Client: The target is an antitoxin SocA-like Panacea domain-containing protein.

Target sequence: MINAVKTYSVFEVADWFLNKEAMQPKKLQKLVYYVQAWGNALLDTTIINNTNFEAWASGPISPEMRDKYFEYGSNDIELNDNLIIIENKKVSNLLNSVWVTYGDKDYIELEALSKSEYPWKQARGMLKEGERSSNVILNEDMKEFYTSIYMEG

Starting nanobody, numbered sequentially: DVQLVESGGGLVQPGGSLRLSCAASGRTSSLSFIGWFRQAPGKAREFVVAITSTGRTYDAVSLEGRFTISRDNAKNTVYLQINSLRPEDTAVYYCASEETYSGIIPVSDDFIDYWGQGTLVTVSS

Here is the predicted structure of the unmutated complex.
Amino acid sequence: MINAVKTYSVFEVADWFLNKEAMQPKKLQKLVYYVQAWGNALLDTTIINNTNFEAWASGPISPEMRDKYFEYGSNDIELNDNLIIIENKKVSNLLNSVWVTYGDKDYIELEALSKSEYPWKQARGMLKEGERSSNVILNEDMKEFYTSIYMEG
Amino acid sequence: DVQLVESGGGLVQPGGSLRLSCAASGRTSSLSFIGWFRQAPGKAREFVVAITSTGRTYDAVSLEGRFTISRDNAKNTVYLQINSLRPEDTAVYYCASEETYSGIIPVSDDFIDYWGQGTLVTVSS
């Protein structure tokens, strides 16, 4: 189908945000998480095809992105001058929606927000705050929760 | 109960500039953003730029910074300055707005609540 939703690597999605602004890896992690989360809810599709988000003490984390951007620590990843074009209309709209919604928040706000939401909490289960975990945040939980927020609104 | 009226379209040469206006009226206080979409002949309508109620602006990456949006709150009018016009910018430009939603501000033509009638921009080739 010409209108079928296409899937993308976590790095393509990350680079799209880096076309917009330089930012710390921990902020980029949350933006990319919200693409997956809202993609499950609004597009009924697991948009990002090469990562599972894990319920770390610091909120949702892609291990693949952590590995790529480890060396930056708390420093900004530079603006990416290589223009990333997402040609799939539905995915492009999703990326813009996430950016408009979350792009002006700092990582502290995004971390607090994502840790207050069911998908992360569900994956944490009975773990204590601060306890290390690699438990996977389920795409089904993302779809259920973010659809419920949207439909109630 | 929101009306959007565009103006400023026309015929321009490549490399030229154009300024579009969108006058908003009615119950505009509940809008999450006002922005612009465009539709080229035979193509799907696509997002161009938006300005939110806080004044922050957003543009499609593919526009390479050639489009600048601004707002005059006193006149409830949004302006789109288009520079370095290219033939592929030929399209009907629509002013668009949507009511505030919970959790996310969807930037998709499927979620737009109010559309203007459109204004044609033609860039000769």
């Amino acid at each position: 189908m010409i209108n079928a939703v296409k899937t993308y690597s976590v790095f393509e999605v990350a680079d799209w945000f880096l076309n917009k602004e330089a930012m710390q890896p921990k902020k980029l992690q949350k933006l990319v998480y919200y693409v997956q989360a809202w993609g499950n809810a609004l597009l009924d599709t697991t948009i990002i095809n090469n990562t599972n988000f894990e319920a770390w003490a610091s909120g949702p984390i892609s291990p693949e992105m952590r590995d790529k951007y480890f060396e930056y620590g708390s420093n900004d990843i530079e603006l990416n001058d290589n223009l990333i074009i997402i040609e799939n209309k539905k995915v492009s709209n999703l990326l813009n929606s996430v950016w408009v919604t979350y792009g002006d928040k700092d990582y502290i706000e995004l971390e607090a927000l994502s840790k207050s939401e069911y998908p992360w909490k569900q994956a944490r289960g009975m773990l204590k705050e601060g306890e290390r975990s690699s438990n996977v945040i389920l795409n089904e939980d993302m779809k259920e929760f973010y659809t419920s927020i949207y439909m109630e609104g | 109960d929101v009306q959007l009226v565009e103006s400023g379209g026309g015929l321009v040469q490549p490399g030229g500039s154009l300024r579009l206006s969108c006058a908003a009226s009615g119950r505009t206080s509940s809008l999450s953003f006002i922005g612009w979409f465009r539709q080229a002949p035979g193509k799907a309508r696509e997002f161009v730029v938006a300005i939110t109620s806080t004044g922050r602006t957003y543009d499609a990456v593919s526009l390479e910074g050639r489009f600048t949006i601004s707002r005059d709150n006193a006149k409830n009018t949004v302006y789109l300055q288009i520079n370095s016009l290219r033939p592929e910018d030929t399209a009907v430009y629509y002013c668009a707005s949507e009511e505030t939603y919970s959790g996310i501000i969807p930037v998709s033509d499927d979620f737009i609540d109010y559309w203007g009638q459109g204004t044609l921009v033609t860039v000769s080739s």

Consultant: All structures and changes in binding are computed predictions, with no measurement to confirm them.

Client: The first design combines D59E, Y101F, S102L and I104V. The binder's Asp59 backbone hydrogen-bonds to target Lys20, Tyr101 rests on target Tyr150, Ser102 grazes the surface, and Ile104 sits against target Trp38, Ser97, Thr101 and Tyr150. What happens?

Consultant: It is predicted to bind much more weakly than the start, which remains the parent. No reliable pose emerges, and no single mutation can be blamed.

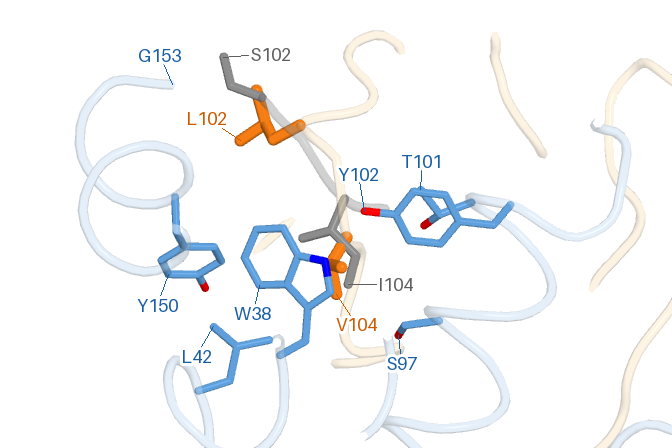
I104V and S102L, with old side chains gray and new ones orange, near target Trp38, Thr101 and Tyr150 in blue. Each close-up shows one of several predicted models, with close polar atoms joined by dashes; the text follows the consensus of the predictions, so the two can differ.

Client: What about I104G alone, at that CDR3 contact with target Trp38 and its neighbours?

Consultant: This is a far poorer predicted binder, with no dependable placement. Glycine has no side chain, so it probably leaves a hydrophobic patch uncovered and loosens the loop.

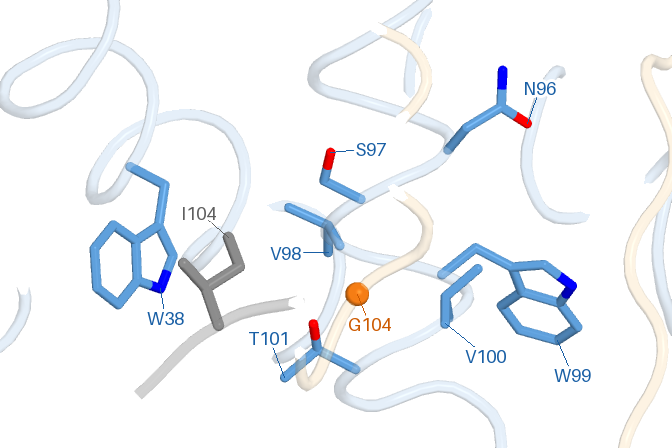
I104G laid onto the parent's pose, near target Trp38, Ser97 and Thr101.

Client: Next are Y58S and P106L. In CDR2, Tyr58 lies on target Trp99 and Val100 and hydrogen-bonds to the latter's backbone. In CDR3, Pro106 only brushes target Ser97 and Tyr150.

Consultant: The pair is predicted to bind much more tightly and becomes the parent. Ser58 hydrogen-bonds to target Lys20 and Asn96, and Leu106 reaches target Tyr150. The binder's Thr52, Thr54 and Arg56 gain contacts with target Val100, Asp104 and Trp99 respectively, though its Val107 leaves Val100. A smaller residue at 58 may let CDR2 settle closer, but either mutation could drive the gain.

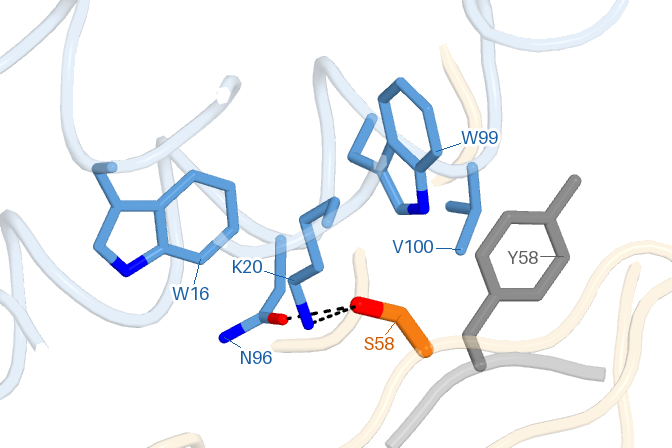
Y58S among target Lys20, Asn96, Trp99 and Val100.

Client: And L106N, replacing the leucine that now touches target Tyr150?

Consultant: Predicted binding is essentially unchanged, so the parent keeps leucine. Asn106 hydrogen-bonds to the same tyrosine, perhaps making up for the lost packing.

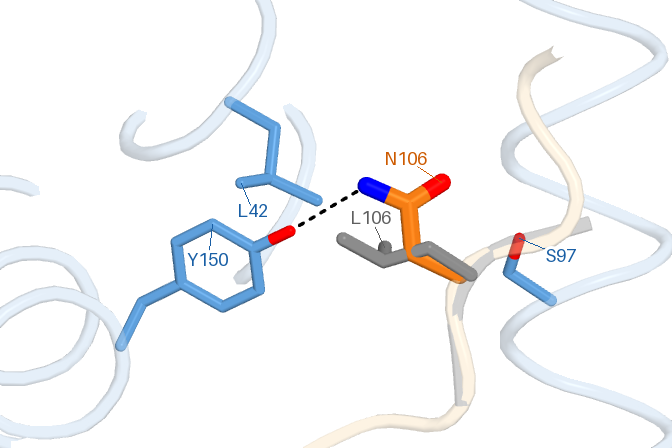
L106N beside target Leu42, Ser97 and Tyr150.

Client: How about R56K, S58W, Y101F and I105T? Arg56 forms salt bridges with target Glu21 and Asp104, Ser58 bonds to target Lys20 and Asn96, and Tyr101 touches target Tyr150. Ile105 covers target Val100 and bonds through its backbone to target Thr101.

Consultant: Together they make a much poorer predicted binder. Phe101 and Thr105 keep their predecessors' contacts, but Lys56 loses the salt bridges, and Trp58 trades hydrogen bonds for contact with target Val100. Its bulk may push CDR2 away, though that effect is not isolated.

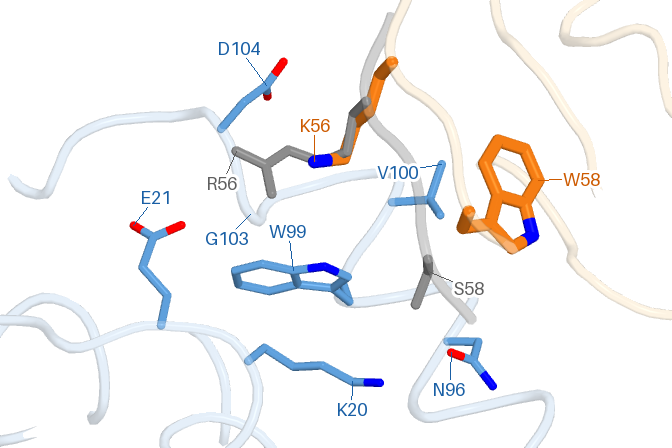
R56K and S58W near target Lys20, Glu21, Val100 and Asp104.

Client: What does L106F do in place of the leucine on target Tyr150?

Consultant: The design is predicted to bind more weakly. Phe106 shifts to target Leu42, and binder Arg56 loses its salt bridge with target Asp104. Since asparagine is tolerated here, the ring may simply be too large.

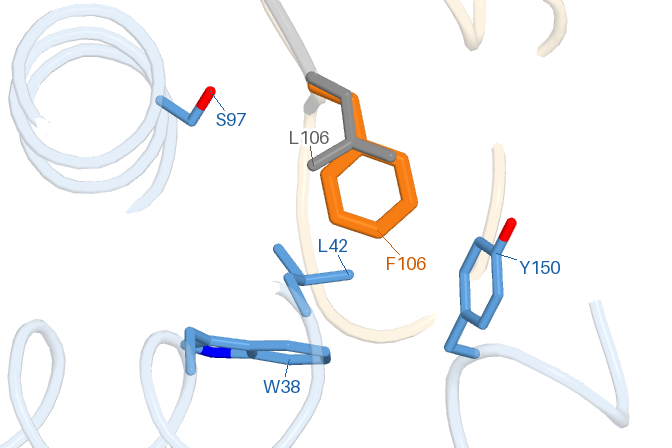
L106F with target Trp38, Leu42 and Tyr150.

Client: Consider R56K, I104S, L106R and V107R. These change the arginine paired with target Glu21 and Asp104, the isoleucine on target Trp38, the leucine on target Tyr150, and the valine against target Asn96 and Ser97.

Consultant: Binding is predicted to be much weaker, and the complex is too uncertain to read. Making three hydrophobic CDR3 residues polar or charged plausibly disrupts the loop's packing.

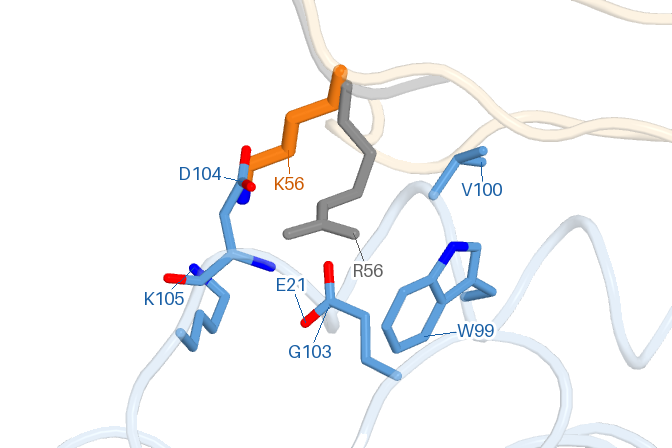
R56K laid onto the parent's pose, near target Glu21, Trp99 and Asp104.

Client: And I105L with V107R? Ile105 touches target Val100, while Val107 lies against target Asn96 and Ser97.

Consultant: This too is a far poorer predicted binder without a trustworthy pose. Arginine may not fit where valine meets the helix, but leucine's different shape could also matter.

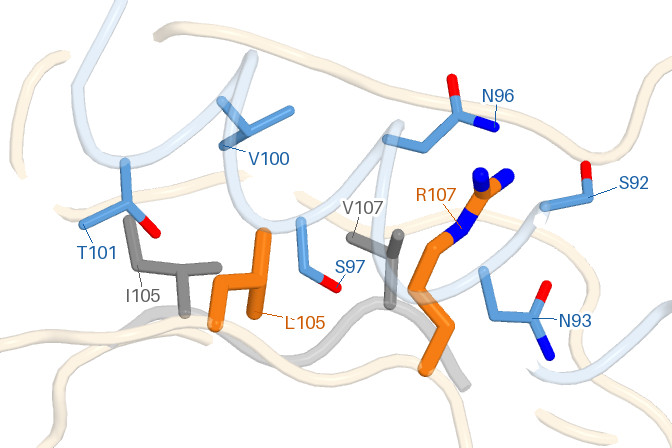
V107R and I105L near target Asn96, Ser97 and Val100.

Client: Suppose V107T comes alone. Besides its packing, that valine makes a backbone hydrogen bond to target Ser97.

Consultant: It is predicted to bind much more weakly. Thr107 keeps that bond and adds others to target Ser97 and the Asn93 backbone, while binder Asp109 loses its salt bridge with target Lys89. Threonine is about valine's size, so the site seems to prefer a nonpolar group: new hydrogen bonds may not repay the cost of taking a hydroxyl out of water.

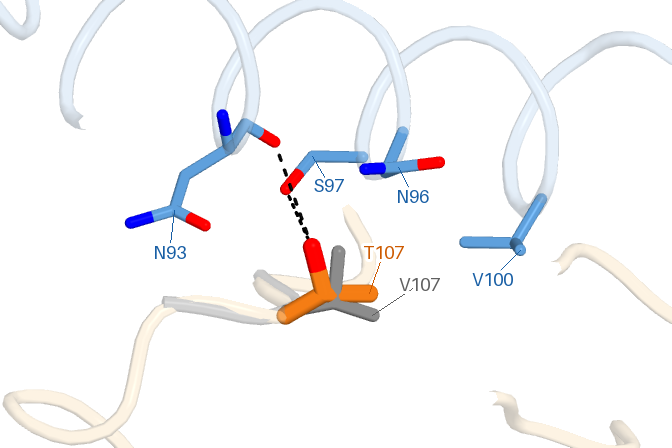
V107T beside target Asn93, Asn96 and Ser97.

Client: What about S108D? The serine touches and hydrogen-bonds to target Asn93.

Consultant: That gives a better predicted binder and the new parent. Asp108 retains those contacts, and both it and binder Asp110 form salt bridges with target Lys90. The added negative charge probably draws that lysine toward the loop.

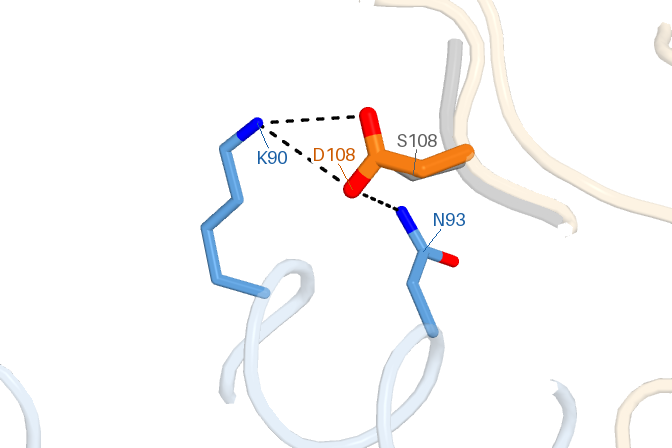
S108D with target Lys90 and Asn93.

Client: Then come T54L and D108N. Thr54 hydrogen-bonds to target Asp104, and Asp108 engages target Lys90 and Asn93.

Consultant: Predicted binding weakens sharply. Leu54 scarcely reaches target Asp104, Asn108 merely rests on target Asn93, and both salt bridges to target Lys90 disappear. Lost polar partners at either site could be responsible.

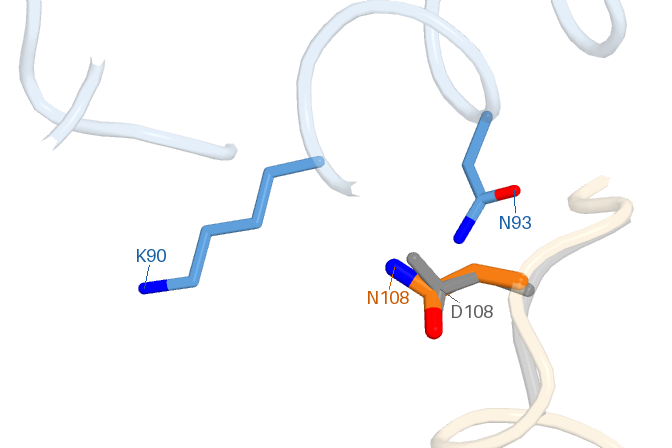
D108N with target Lys90 and Asn93.

Client: How do S58Y and F111H fare? Ser58 bonds to target Lys20 and Asn96, and Phe111 leans on target Tyr150.

Consultant: They yield a much poorer predicted binder. His111 stays on that tyrosine and adds a hydrogen bond. Tyr58 returns to target Trp99 and Val100, and the contacts gained earlier by binder Thr52, Thr54 and Arg56 vanish. That fits a large residue propping CDR2 away, although histidine may share the blame.

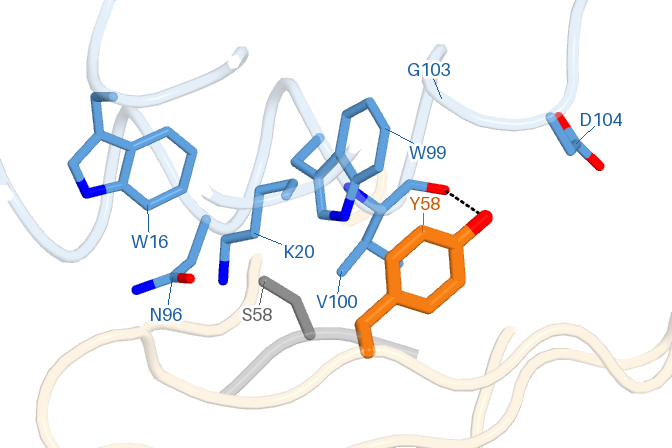
S58Y among target Lys20, Asn96, Trp99 and Val100.

Client: Now take S58T, Y101Q, S102N and L106I. In this parent, Ser58 has those same two bonds, Tyr101 has no consistent partner, and Ser102 and Leu106 touch target Tyr150.

Consultant: This design is predicted to bind more tightly, and all four mutations carry forward. Thr58 keeps both bonds while adding contact with target Asn96 and Val100. Gln101 meets target Tyr150, Asn102 meets target Ile149 and Gly153, and Ile106 spans target Leu42 and Tyr150. The wider packing may outweigh two hydrogen bonds lost elsewhere in CDR2, but the credit cannot be divided.

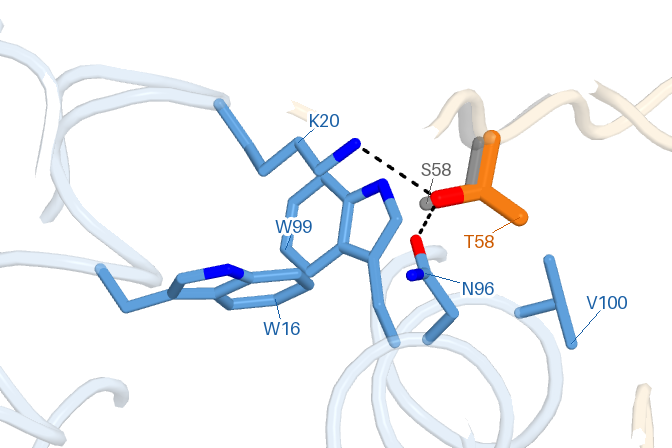
S58T near target Lys20, Asn96 and Val100.

Client: What of T58P, N102R, I105L and I106V? Thr58, Asn102 and Ile106 make the contacts you just described, and Ile105 still covers target Val100.

Consultant: The result is a far poorer predicted binder. Arg102 bonds to target Tyr150 and Leu105 preserves the old contacts, but Pro58 loses both hydrogen bonds and Val106 misses target Leu42. Salt bridges to target Lys20 and Lys89 also go. Proline distorting CDR2 is one possible cause.

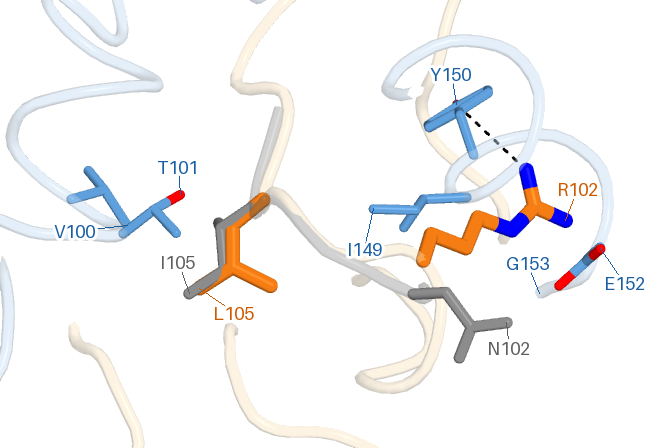
N102R and I105L near target Val100, Thr101, Tyr150 and Gly153.

Client: And D108T by itself, where the aspartate meets target Lys90 and Asn93?

Consultant: It is predicted to bind much more weakly. Thr108 only touches target Asn93, and binder Asp110 also lets go of target Lys90. Alongside the serine and asparagine designs, this suggests that negative charge is what counts here.

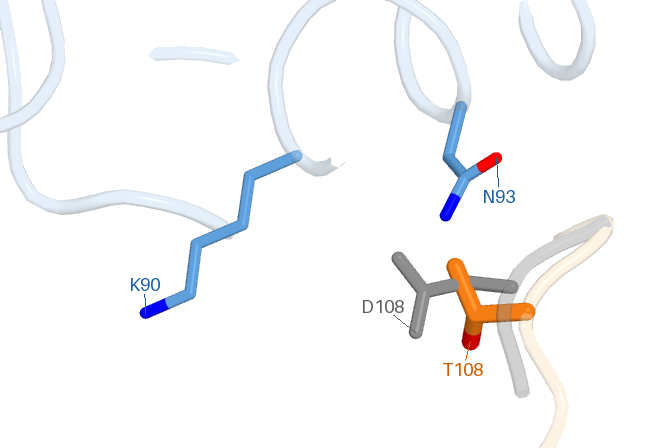
D108T beside target Lys90 and Asn93.

Client: What happens with I105N? The isoleucine's side chain lies on target Val100, and its backbone bonds to target Thr101.

Consultant: Weaker binding is predicted. Asn105 keeps the backbone bond but loses the packing, so the hydrophobic contact appears to contribute in its own right.

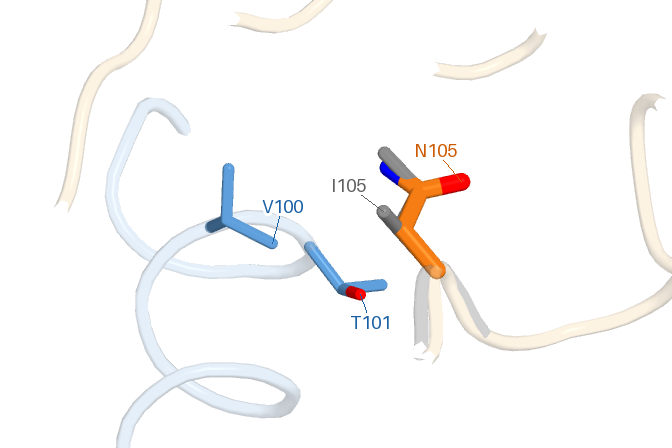
I105N with target Val100 and Thr101.

Client: How about I104V and D109I? Ile104 nestles against target Trp38, Ser97 and Thr101, and Asp109 pairs with target Lys89.

Consultant: That makes a much poorer predicted binder. Val104 touches target Trp38 and Tyr150 but leaves the other two residues, and Ile109 finds no stable partner. Framework Glu46 takes over the salt bridge, apparently without compensating. Either mutation could be costly.

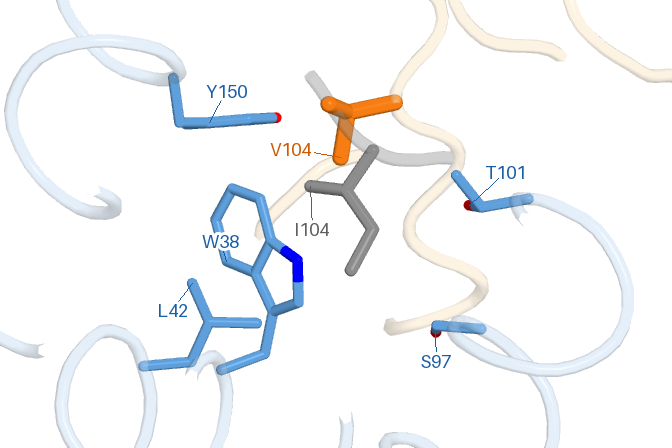
I104V among target Trp38, Ser97, Thr101 and Tyr150.

Client: Consider T58W, Q101W, I104S and F111W. Thr58 bonds to target Lys20 and Asn96, Ile104 sits on target Trp38, and Gln101 and Phe111 touch target Tyr150.

Consultant: It is predicted to bind far more weakly, and there is no credible pose to explain why. Three tryptophans may crowd the interface while serine removes a hydrophobic anchor.

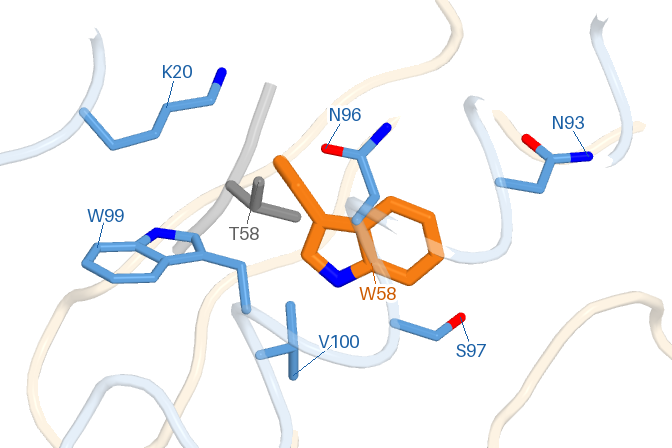
T58W near target Lys20, Asn96, Trp99 and Val100.

Client: Which design comes out best overall?

Consultant: The one carrying Y58T, Y101Q, S102N, P106I and S108D relative to the start. It is predicted to bind much more tightly than the starting nanobody, with a confidently modelled interface.

Final sequence: DVQLVESGGGLVQPGGSLRLSCAASGRTSSLSFIGWFRQAPGKAREFVVAITSTGRTTDAVSLEGRFTISRDNAKNTVYLQINSLRPEDTAVYYCASEETQNGIIIVDDDFIDYWGQGTLVTVSS

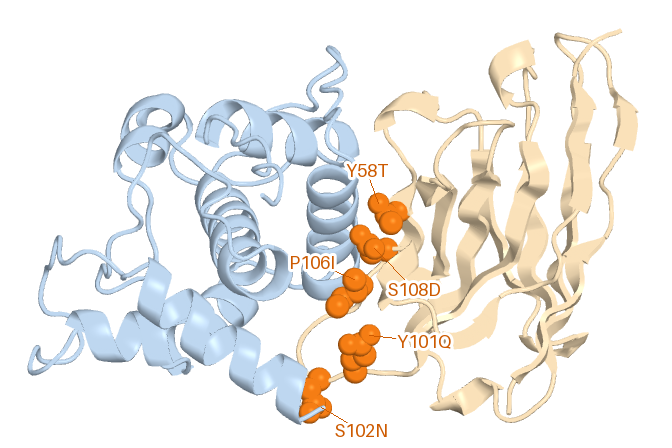
The final complex, with the target pale blue, the binder pale orange and side chains that differ from the start as orange spheres.

Client: So what does this target want from a binder?

Consultant: The predictions favor a hydrophobic CDR3 stretch followed by an acidic one. The binder's Ile104, Ile105 and Val107 line the target helix from Asn96 to Thr101, with Ile104 also reaching target Trp38. The binder's Asp108, Asp109 and Asp110 then pair with target Lys89 and Lys90. Binder position 106, near target Tyr150, is more forgiving: isoleucine, leucine and asparagine all serve, though phenylalanine does worse.

In CDR2, they favor a small hydroxyl-bearing residue at 58, bonding to target Lys20 and Asn96, and arginine at 56 for target Glu21, although both preferences rest on combined mutations. They argue against bulk at 58, shrinking 104, polar groups at 105 or 107, and removing the charge at 108.